# Side-chain substitutions in a minibinder against a Pseudomonas LuxR-type domain

Our target was an HTH luxR-type domain-containing protein from Pseudomonas, possibly just one domain of it. The site was a largely helical surface, rich in nonpolar side chains and bordered by loops.

Target sequence: MSWIDREAKMGTRSLETLHTYGVKQLTAREVEILKWTAEGKTAGDIAIILSMKERTVHFHVANAVQKMGVCNKTAAVVQAALSGIF

We began with this helical minibinder of 73 residues: SNAVEVLRDIKRIIRRDLRSGILSPRETRQLLAEINDIFEEVVEAMPVPESLRRAFTELLDDVLEDVEEIENQ

Folding the sequences together gives this model.
């Protein structure tokens, strides 16, 4: 299964529906982690900054990605920025 | 802290990861396609400032140029 096939199967949604649904479901911790990710911090860096285990950072990233309906954390950061979260 | 700054930071991160081998050219093209789809949905839904459109265009162009440079050996 190719990456392109997954992207082609993502349906087009109205921007308002996408912004409201995904953004409203993010926890404060998930938003915080996305902000550090946007600044180029690795999961290990973020774990140190937030005093948590690296696997806990990965857990929050995975949850944010799922909630936002995107394929990965970089896409999640882009969507968050365009949605006005930061 | 605005979307323009985030897009420019994301461009820097993608270029770093591509040049270091964390991202392959193929993975990078797939990521660019997803970012393009997200941006096109935004543009269809609302007016987009010229500065944001320019930052997005620069992200795609500069990263794709790096991808092509690597692929051309």
């Amino acid at each position: 299964m190719s990456w392109i096939d997954r992207e082609a199967k993502m349906g087009t949604r109205s921007l308002e529906t996408l912004h409201t649904y995904g953004v409203k479901q993010l926890t404060a911790r998930e938003v915080e982690i996305l902000k550090w990710t946007a600044e180029g911090k690795t999961a290990g860096d973020i774990a140190i900054i937030l005093s948590m285990k690296e696997r806990t950072v990965h857990f929050h990233v995975a949850n944010a990605v799922q909630k936002m309906g995107v394929c990965n954390k970089t896409a999640a950061v882009v969507q968050a920025a365009l949605s006005g979260i930061f | 802290s605005n979307a323009v700054e985030v897009l420019r930071d994301i461009k820097r991160i993608i270029r770093r990861d591509l040049r270091s081998g964390i991202l392959s050219p193929r993975e990078t093209r797939q990521l660019l396609a997803e970012i393009n789809d997200i941006f096109e949905e935004v543009v269809e839904a609302m007016p987009v400032p010229e500065s944001l459109r320019r930052a997005f265009t620069e992200l795609l162009d500069d990263v794709l140029e790096d991808v092509e440079e690597i692929e051309n050996q």

The binder's first helix lay against target V77, V78, A81 and F86, while its second ran past target C71, T74, A75, Q79 and L82. Each mutant was built on the best design so far, the baseline, and compared with it. All structures and binding changes came from a model's assessment of each interface, not from measurement.

## V6A

Binder V6A left predicted binding about the same. Valine had touched target A81 and F86; alanine kept only F86, and binder I10 lost target T74 as the pose shifted. Those contacts seemed dispensable here, and the starting design remained the baseline.

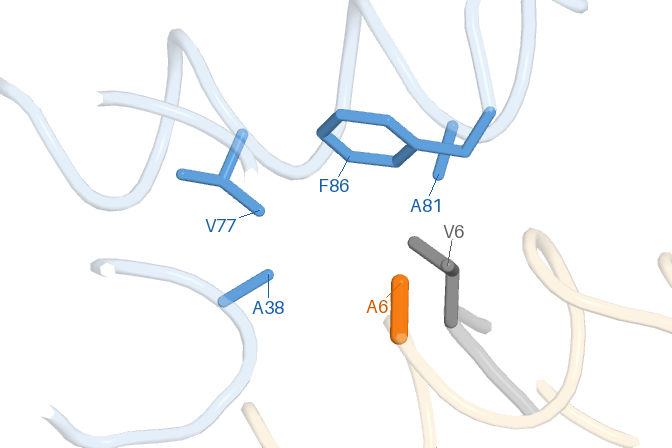
Binder V6A beside target A38, V77, A81 and F86, with the old side chain gray, the new one orange and target residues blue. Throughout, dashed lines are the polar contacts of just the one model drawn; the text counts only contacts that most of the models share.

## E41G

E41G made no appreciable difference to predicted binding. The glutamate had only grazed target R13 and L15, so there was probably little to lose. In a shifted pose, glycine brushed target W3, and binder N2 hydrogen-bonded to the backbone of target F86. The substitution was not kept.

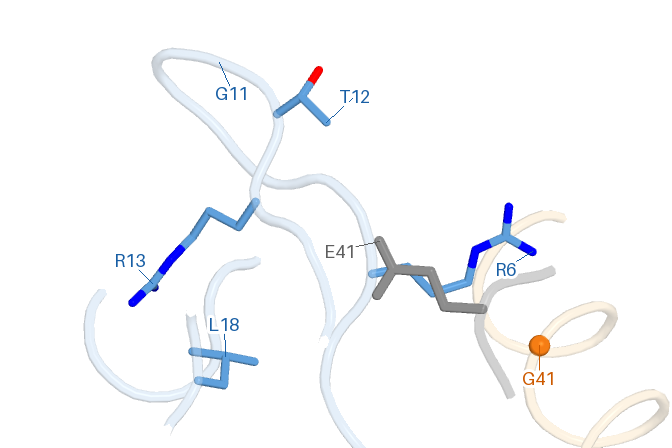
Binder E41G with target R6, G11, T12, R13 and L18.

## I14L+E34I

The I14L+E34I mutant was a poorer predicted binder. Binder I14 had made no consistent contact, whereas E34 had rested against target C71. The mutant could not be placed reliably on the target, and this pair alone could not tell us which substitution was responsible.

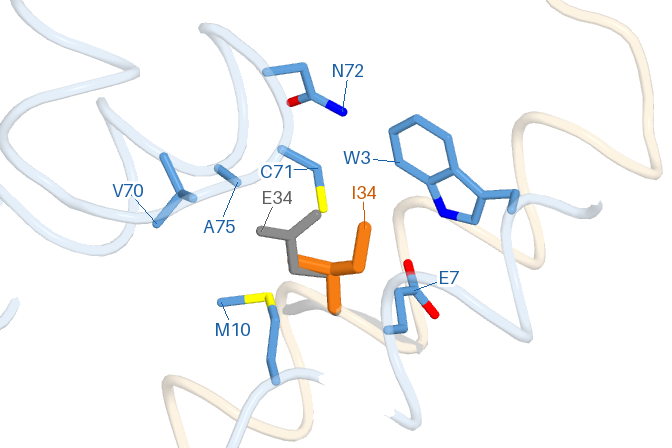
Binder E34I, laid onto the earlier pose, near target V70, C71, N72 and A75.

## Q30Y+A33E

Together, Q30Y+A33E were predicted to impair binding. Neither position, both on the binder's second helix, had steadily touched the target, and the mutant had no dependable pose. The contacts did not explain this loss.

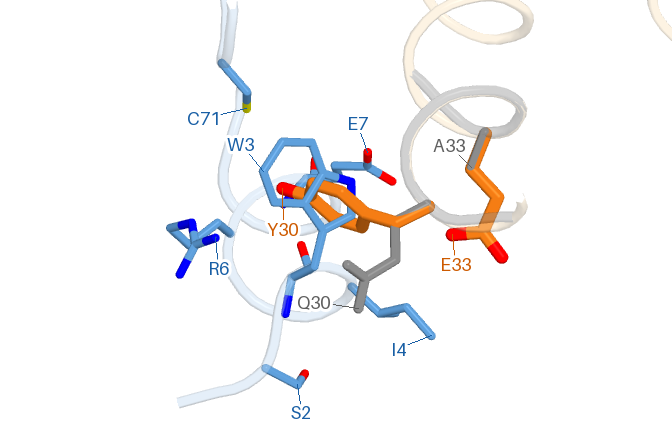
Binder Q30Y+A33E, laid onto the earlier pose, near target W3, I4, R6, E7 and C71.

## A45S

With A45S, predicted binding was essentially unchanged. The more polar serine only skimmed target L15, where alanine had packed. As the pose moved, binder E34 gained target V70 and binder E41 gained target L15, while binder A3 lost target A81. These changes may have cancelled out, and the baseline stayed.

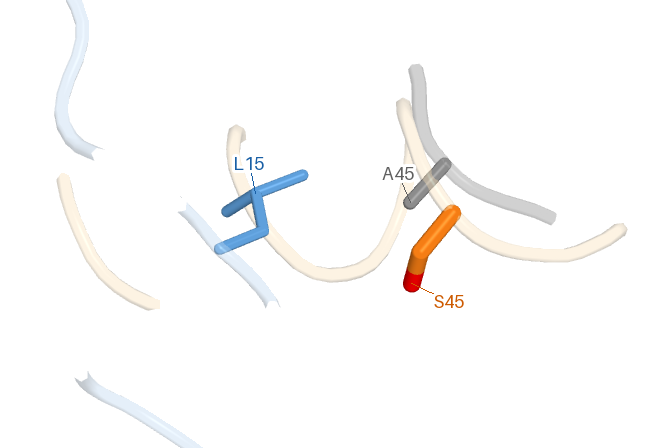
Binder A45S beside target L15.

## D9Q+E41R

D9Q+E41R was predicted to improve binding. On the first helix, aspartate had lightly touched target A38, and glutamine extended that light contact to target E39 and G40. On the second, arginine settled against target Y21, where glutamate had made only glancing contacts elsewhere. The pose shifted, and binder A3 lost target A81.

Arginine can lie along an aromatic ring, and removing a negative charge near target E39 may have eased repulsion. Either could have helped, and both substitutions entered the new baseline.

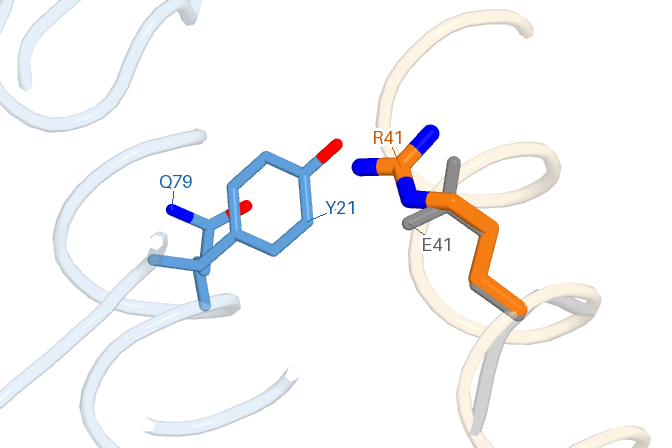
Binder E41R near target Y21 and Q79, with the old binder laid onto the new pose.

## V6A+E34R

Against that baseline, V6A+E34R was a far poorer predicted binder. Binder V6 had contacted target A81 and F86, while binder E34 had both packed against target C71 and hydrogen-bonded to its backbone. No reliable pose remained. Arginine's side chain cannot accept a hydrogen bond as glutamate's does, which made it a plausible cause, though it was not tested alone.

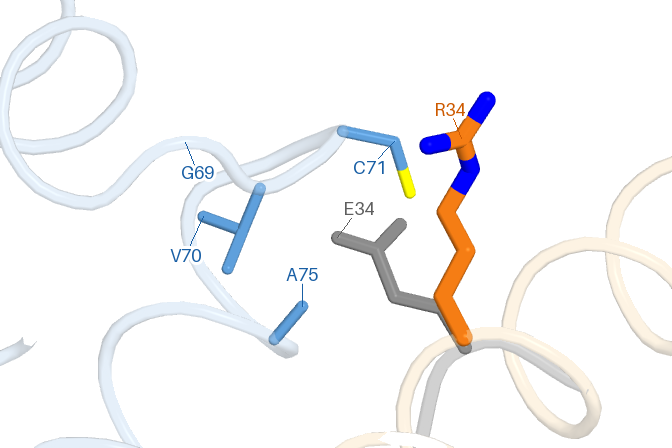
Binder E34R, laid onto the earlier pose, with target G69, V70, C71 and A75.

## E34I+I35T

E34I+I35T was predicted to impair binding severely, and the binder's placement became uncertain. One substitution removed the carboxylate bonded to target C71; the other put a smaller, polar side chain where isoleucine had met target V78. Both looked like chemical mismatches, but their effects could not be separated.

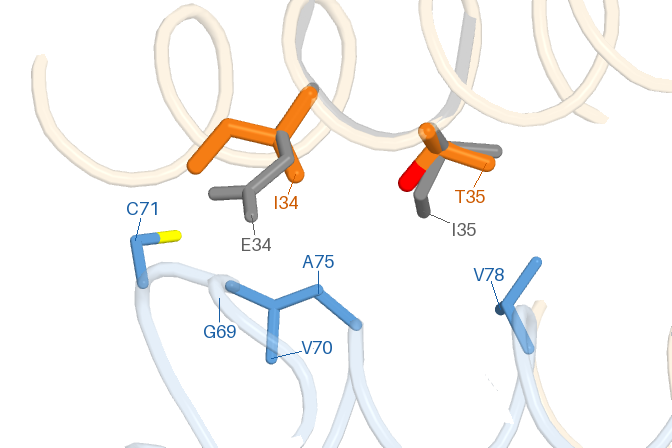
Binder E34I+I35T, laid onto the earlier pose, near target V70, C71, A75 and V78.

## L7M+I38H

L7M+I38H gave a poorer predicted binder. Binder L7 had leaned on target V78, and binder I38 on target A75 and Q79. A flexible methionine or a polar histidine ring might have fitted less well, but without a trustworthy pose neither could be singled out.

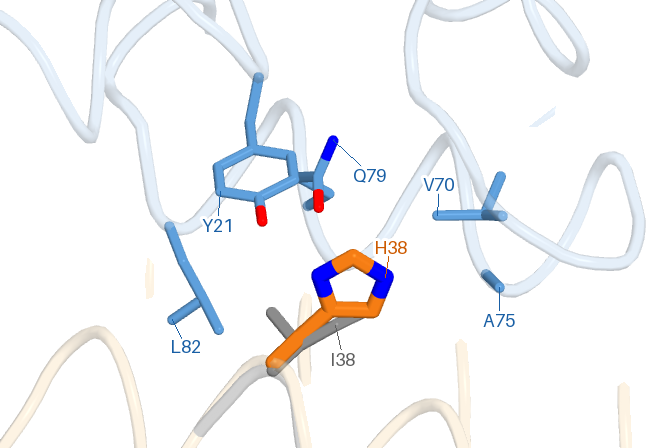
Binder I38H, laid onto the earlier pose, among target Y21, V70, A75, Q79 and L82.

## L31Y

L31Y was predicted to impair binding. Leucine had sat against target T74. Tyrosine kept that contact and reached target N72, while binder N2 gained target F86. The pose also shifted, so accommodating the larger ring may have cost more than the added contacts returned.

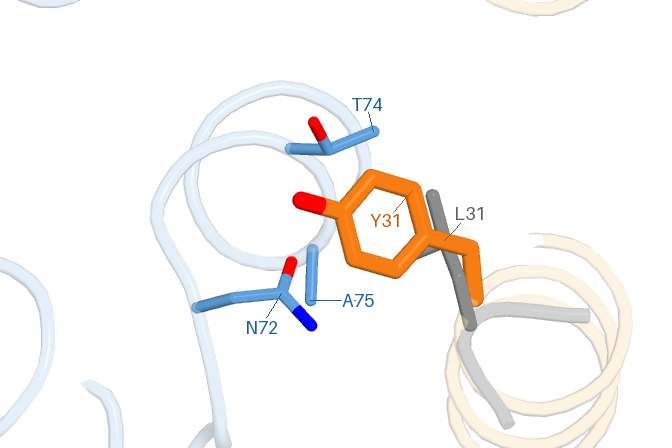
Binder L31Y with target N72, T74 and A75.

## E34I

On its own, E34I made a much poorer predicted binder, with no convincing pose. This time we could assign the loss to one position. Isoleucine offers nonpolar surface but cannot replace glutamate's hydrogen bond to the backbone of target C71. A need for an acceptor beside that loop would also fit all three double mutants that had replaced binder E34.

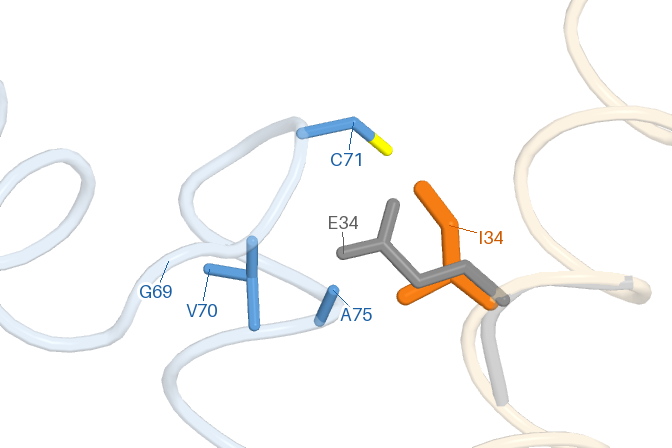
Binder E34I, laid onto the earlier pose, beside target G69, V70, C71 and A75.

## D17N

D17N was predicted to impair binding greatly. Binder D17, on the first helix, had no persistent target contact, yet exchanging its carboxylate for an amide left the complex unresolved. The contacts offered no explanation.

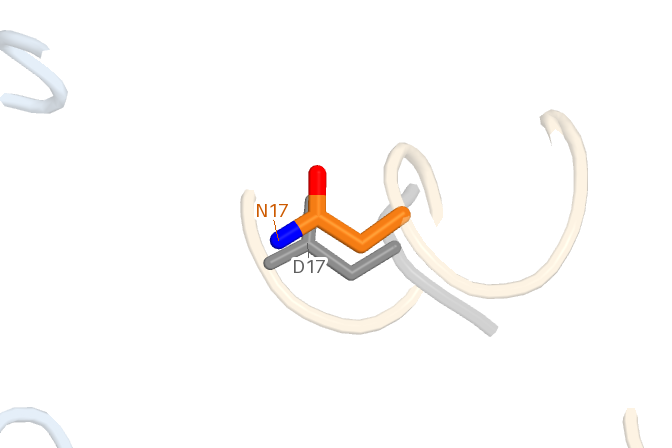
Binder D17N, with no target residue close enough to be drawn.

## L31Y+A45L

The L31Y+A45L mutant was a far poorer predicted binder and could not be positioned with confidence. In the baseline, binder L31 had touched target T74, and the backbone of binder A45 had hydrogen-bonded to target S14. L31Y alone had cost less, suggesting that the bulkier leucine at position 45 added to the damage, at least in this pairing.

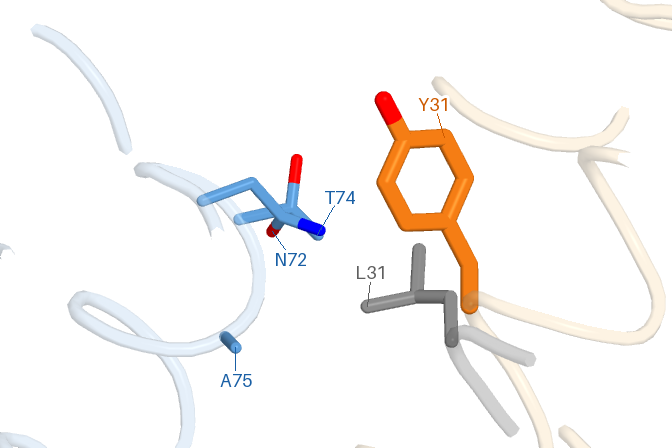
Binder L31Y from the double mutant, with target N72, T74 and A75.

## I38V

I38V was predicted to improve binding by a large margin. Isoleucine had contacted target A75 and Q79; valine, one carbon smaller, kept only Q79. In the shifted pose, binder I35 took over target A75, binder E34 hydrogen-bonded to target N72, and binder A3 regained target A81. Meanwhile, binder I10 lost target T74 and V78, and binder I14 lost target T74.

Trimming the side chain probably let the second helix seat better, a reading consistent with the earlier loss when histidine stood here. This mutant became the baseline.

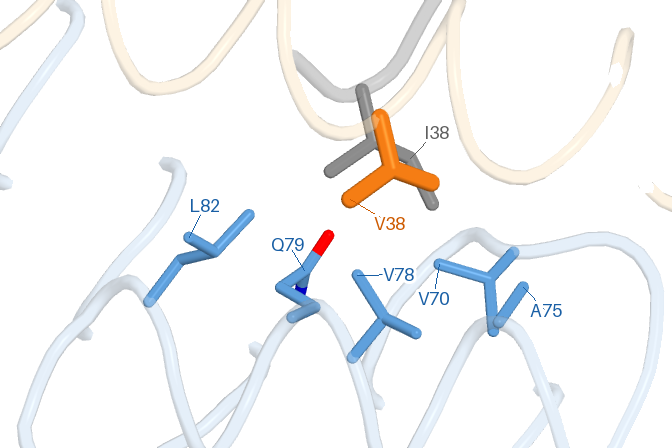
Binder I38V among target V70, A75, V78, Q79 and L82.

## M46G

M46G yielded a much poorer predicted binder. From the loop after the second helix, methionine had reached target S83. Glycine made no lasting contact, and binder I35 also lost target A75. Removing the side chain, and perhaps loosening the loop, may have released this end of the interface.

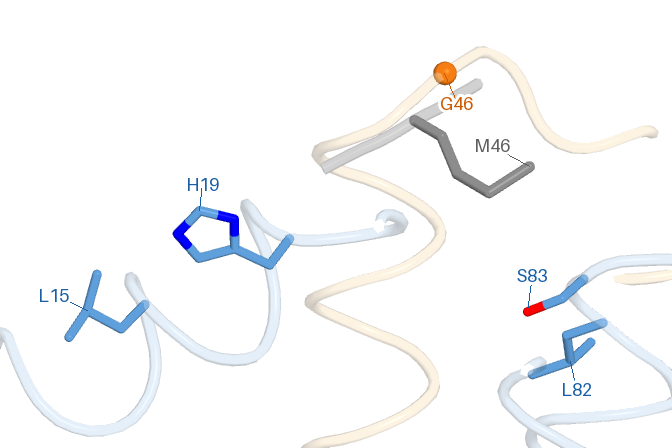
Binder M46G near target L15, H19, L82 and S83.

## I10D

I10D was predicted to impair binding sharply. Isoleucine had nestled against target V77, whereas the aspartate mutant found no reliable pose. The likely reason was the cost of burying a charge against a nonpolar surface.

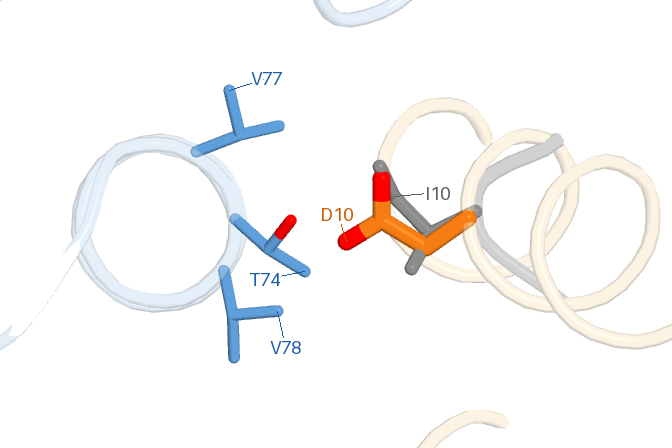
Binder I10D, laid onto the earlier pose, facing target T74, V77 and V78.

## I35M

With I35M, the design was a poorer predicted binder. Methionine kept isoleucine's contact with target V78 but traded target A75 for T74. Binder V38 gained target V78 as binder L7 lost it, and binder R41 hydrogen-bonded to the backbone of target G69. Despite the additions, the compact, branched isoleucine apparently suited this patch better.

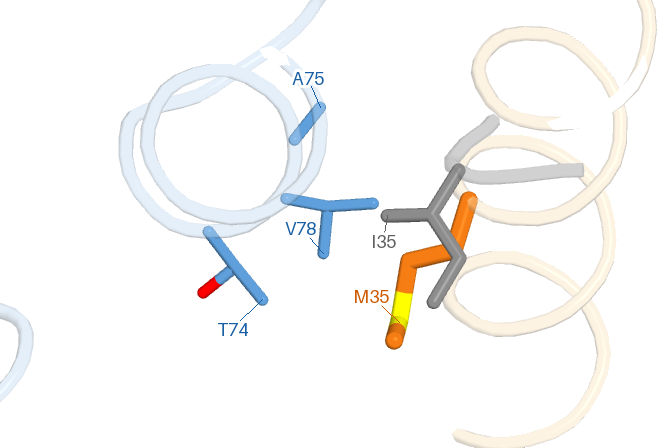
Binder I35M with target T74, A75 and V78.

## L31D

L31D was predicted to impair binding. Aspartate exchanged leucine's packing against target T74 for a hydrogen bond to target N72. Binder I10 regained target V78, but binder I35 and M46 lost target A75 and S83, respectively. Both tyrosine and aspartate had now reached N72 and fallen short, suggesting that a medium-sized aliphatic side chain on T74 mattered more.

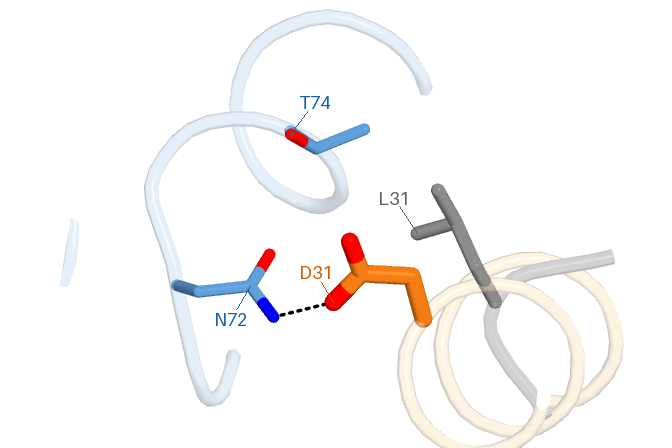
Binder L31D beside target N72 and T74.

## V6A

On this baseline, V6A produced a better predicted binder. Valine had touched target A38, A81 and F86, and alanine again kept only F86. This time, however, binder L7 picked up target A81, and binder Q9 packed against target A38 and G40.

The smaller side chain may have let its neighbours approach more closely. In the starting design, where the same substitution had been neutral, position 9 was still aspartate and the pose was different. Here V6A was kept.

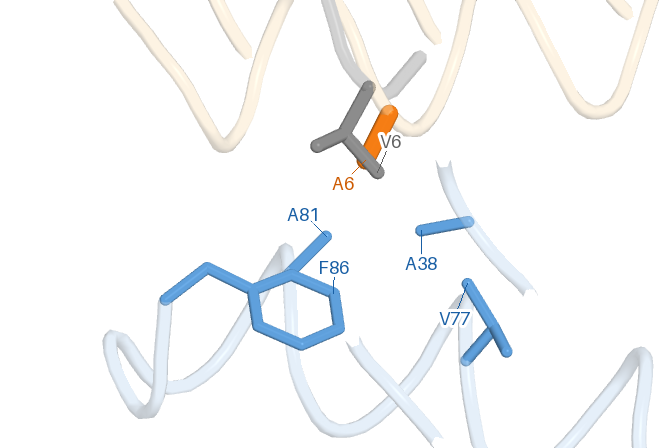
Binder V6A with target A38, V77, A81 and F86.

## V6A+D9Q+I38V+E41R

The best design overall carried these four substitutions. It was a far better predicted binder than the start, with a confidently modelled interface.

Final sequence: SNAVEALRQIKRIIRRDLRSGILSPRETRQLLAEINDVFERVVEAMPVPESLRRAFTELLDDVLEDVEEIENQ

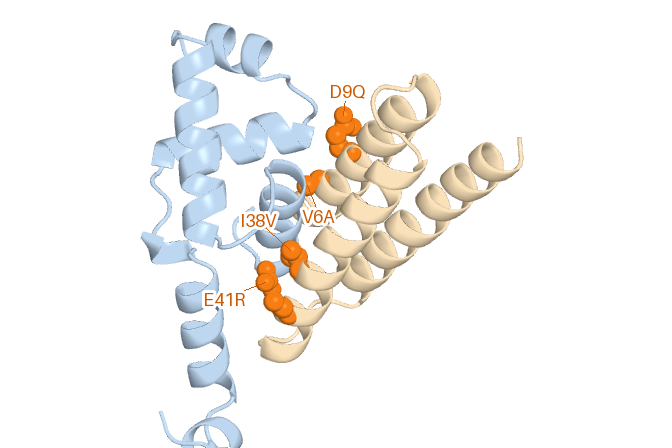
The final complex, target pale blue and binder pale orange, with the V6A+D9Q+I38V+E41R side chains as orange spheres.

So what did this target want from a binder? The predictions favored a nonpolar core, with binder L7, I10, L31 and I35 covering target T74, A75, V77, V78 and A81. Binder F39, V42 and L52 gathered around target L82, and binder F56 met target V78, although those four were never varied. At the edges, the predictions favored glutamate at binder position 34, able to hydrogen-bond to the target's C71 and N72 loop, and methionine at 46, reaching target T17 and S83.

Small side chains were preferred at two binder positions: valine at 38 and, once the other substitutions were present, alanine at 6. Glutamine at 9 and arginine at 41 were favored as a pair over the original acids.

The predictions argued against aspartate at binder positions 10 and 31, tyrosine at 31, methionine at 35, glycine at 46 and the loss of E34. They also disfavored asparagine at 17, for reasons the contacts did not reveal. Above all, they appeared to favor side chains that let the helices settle well over those that simply reached more of the target.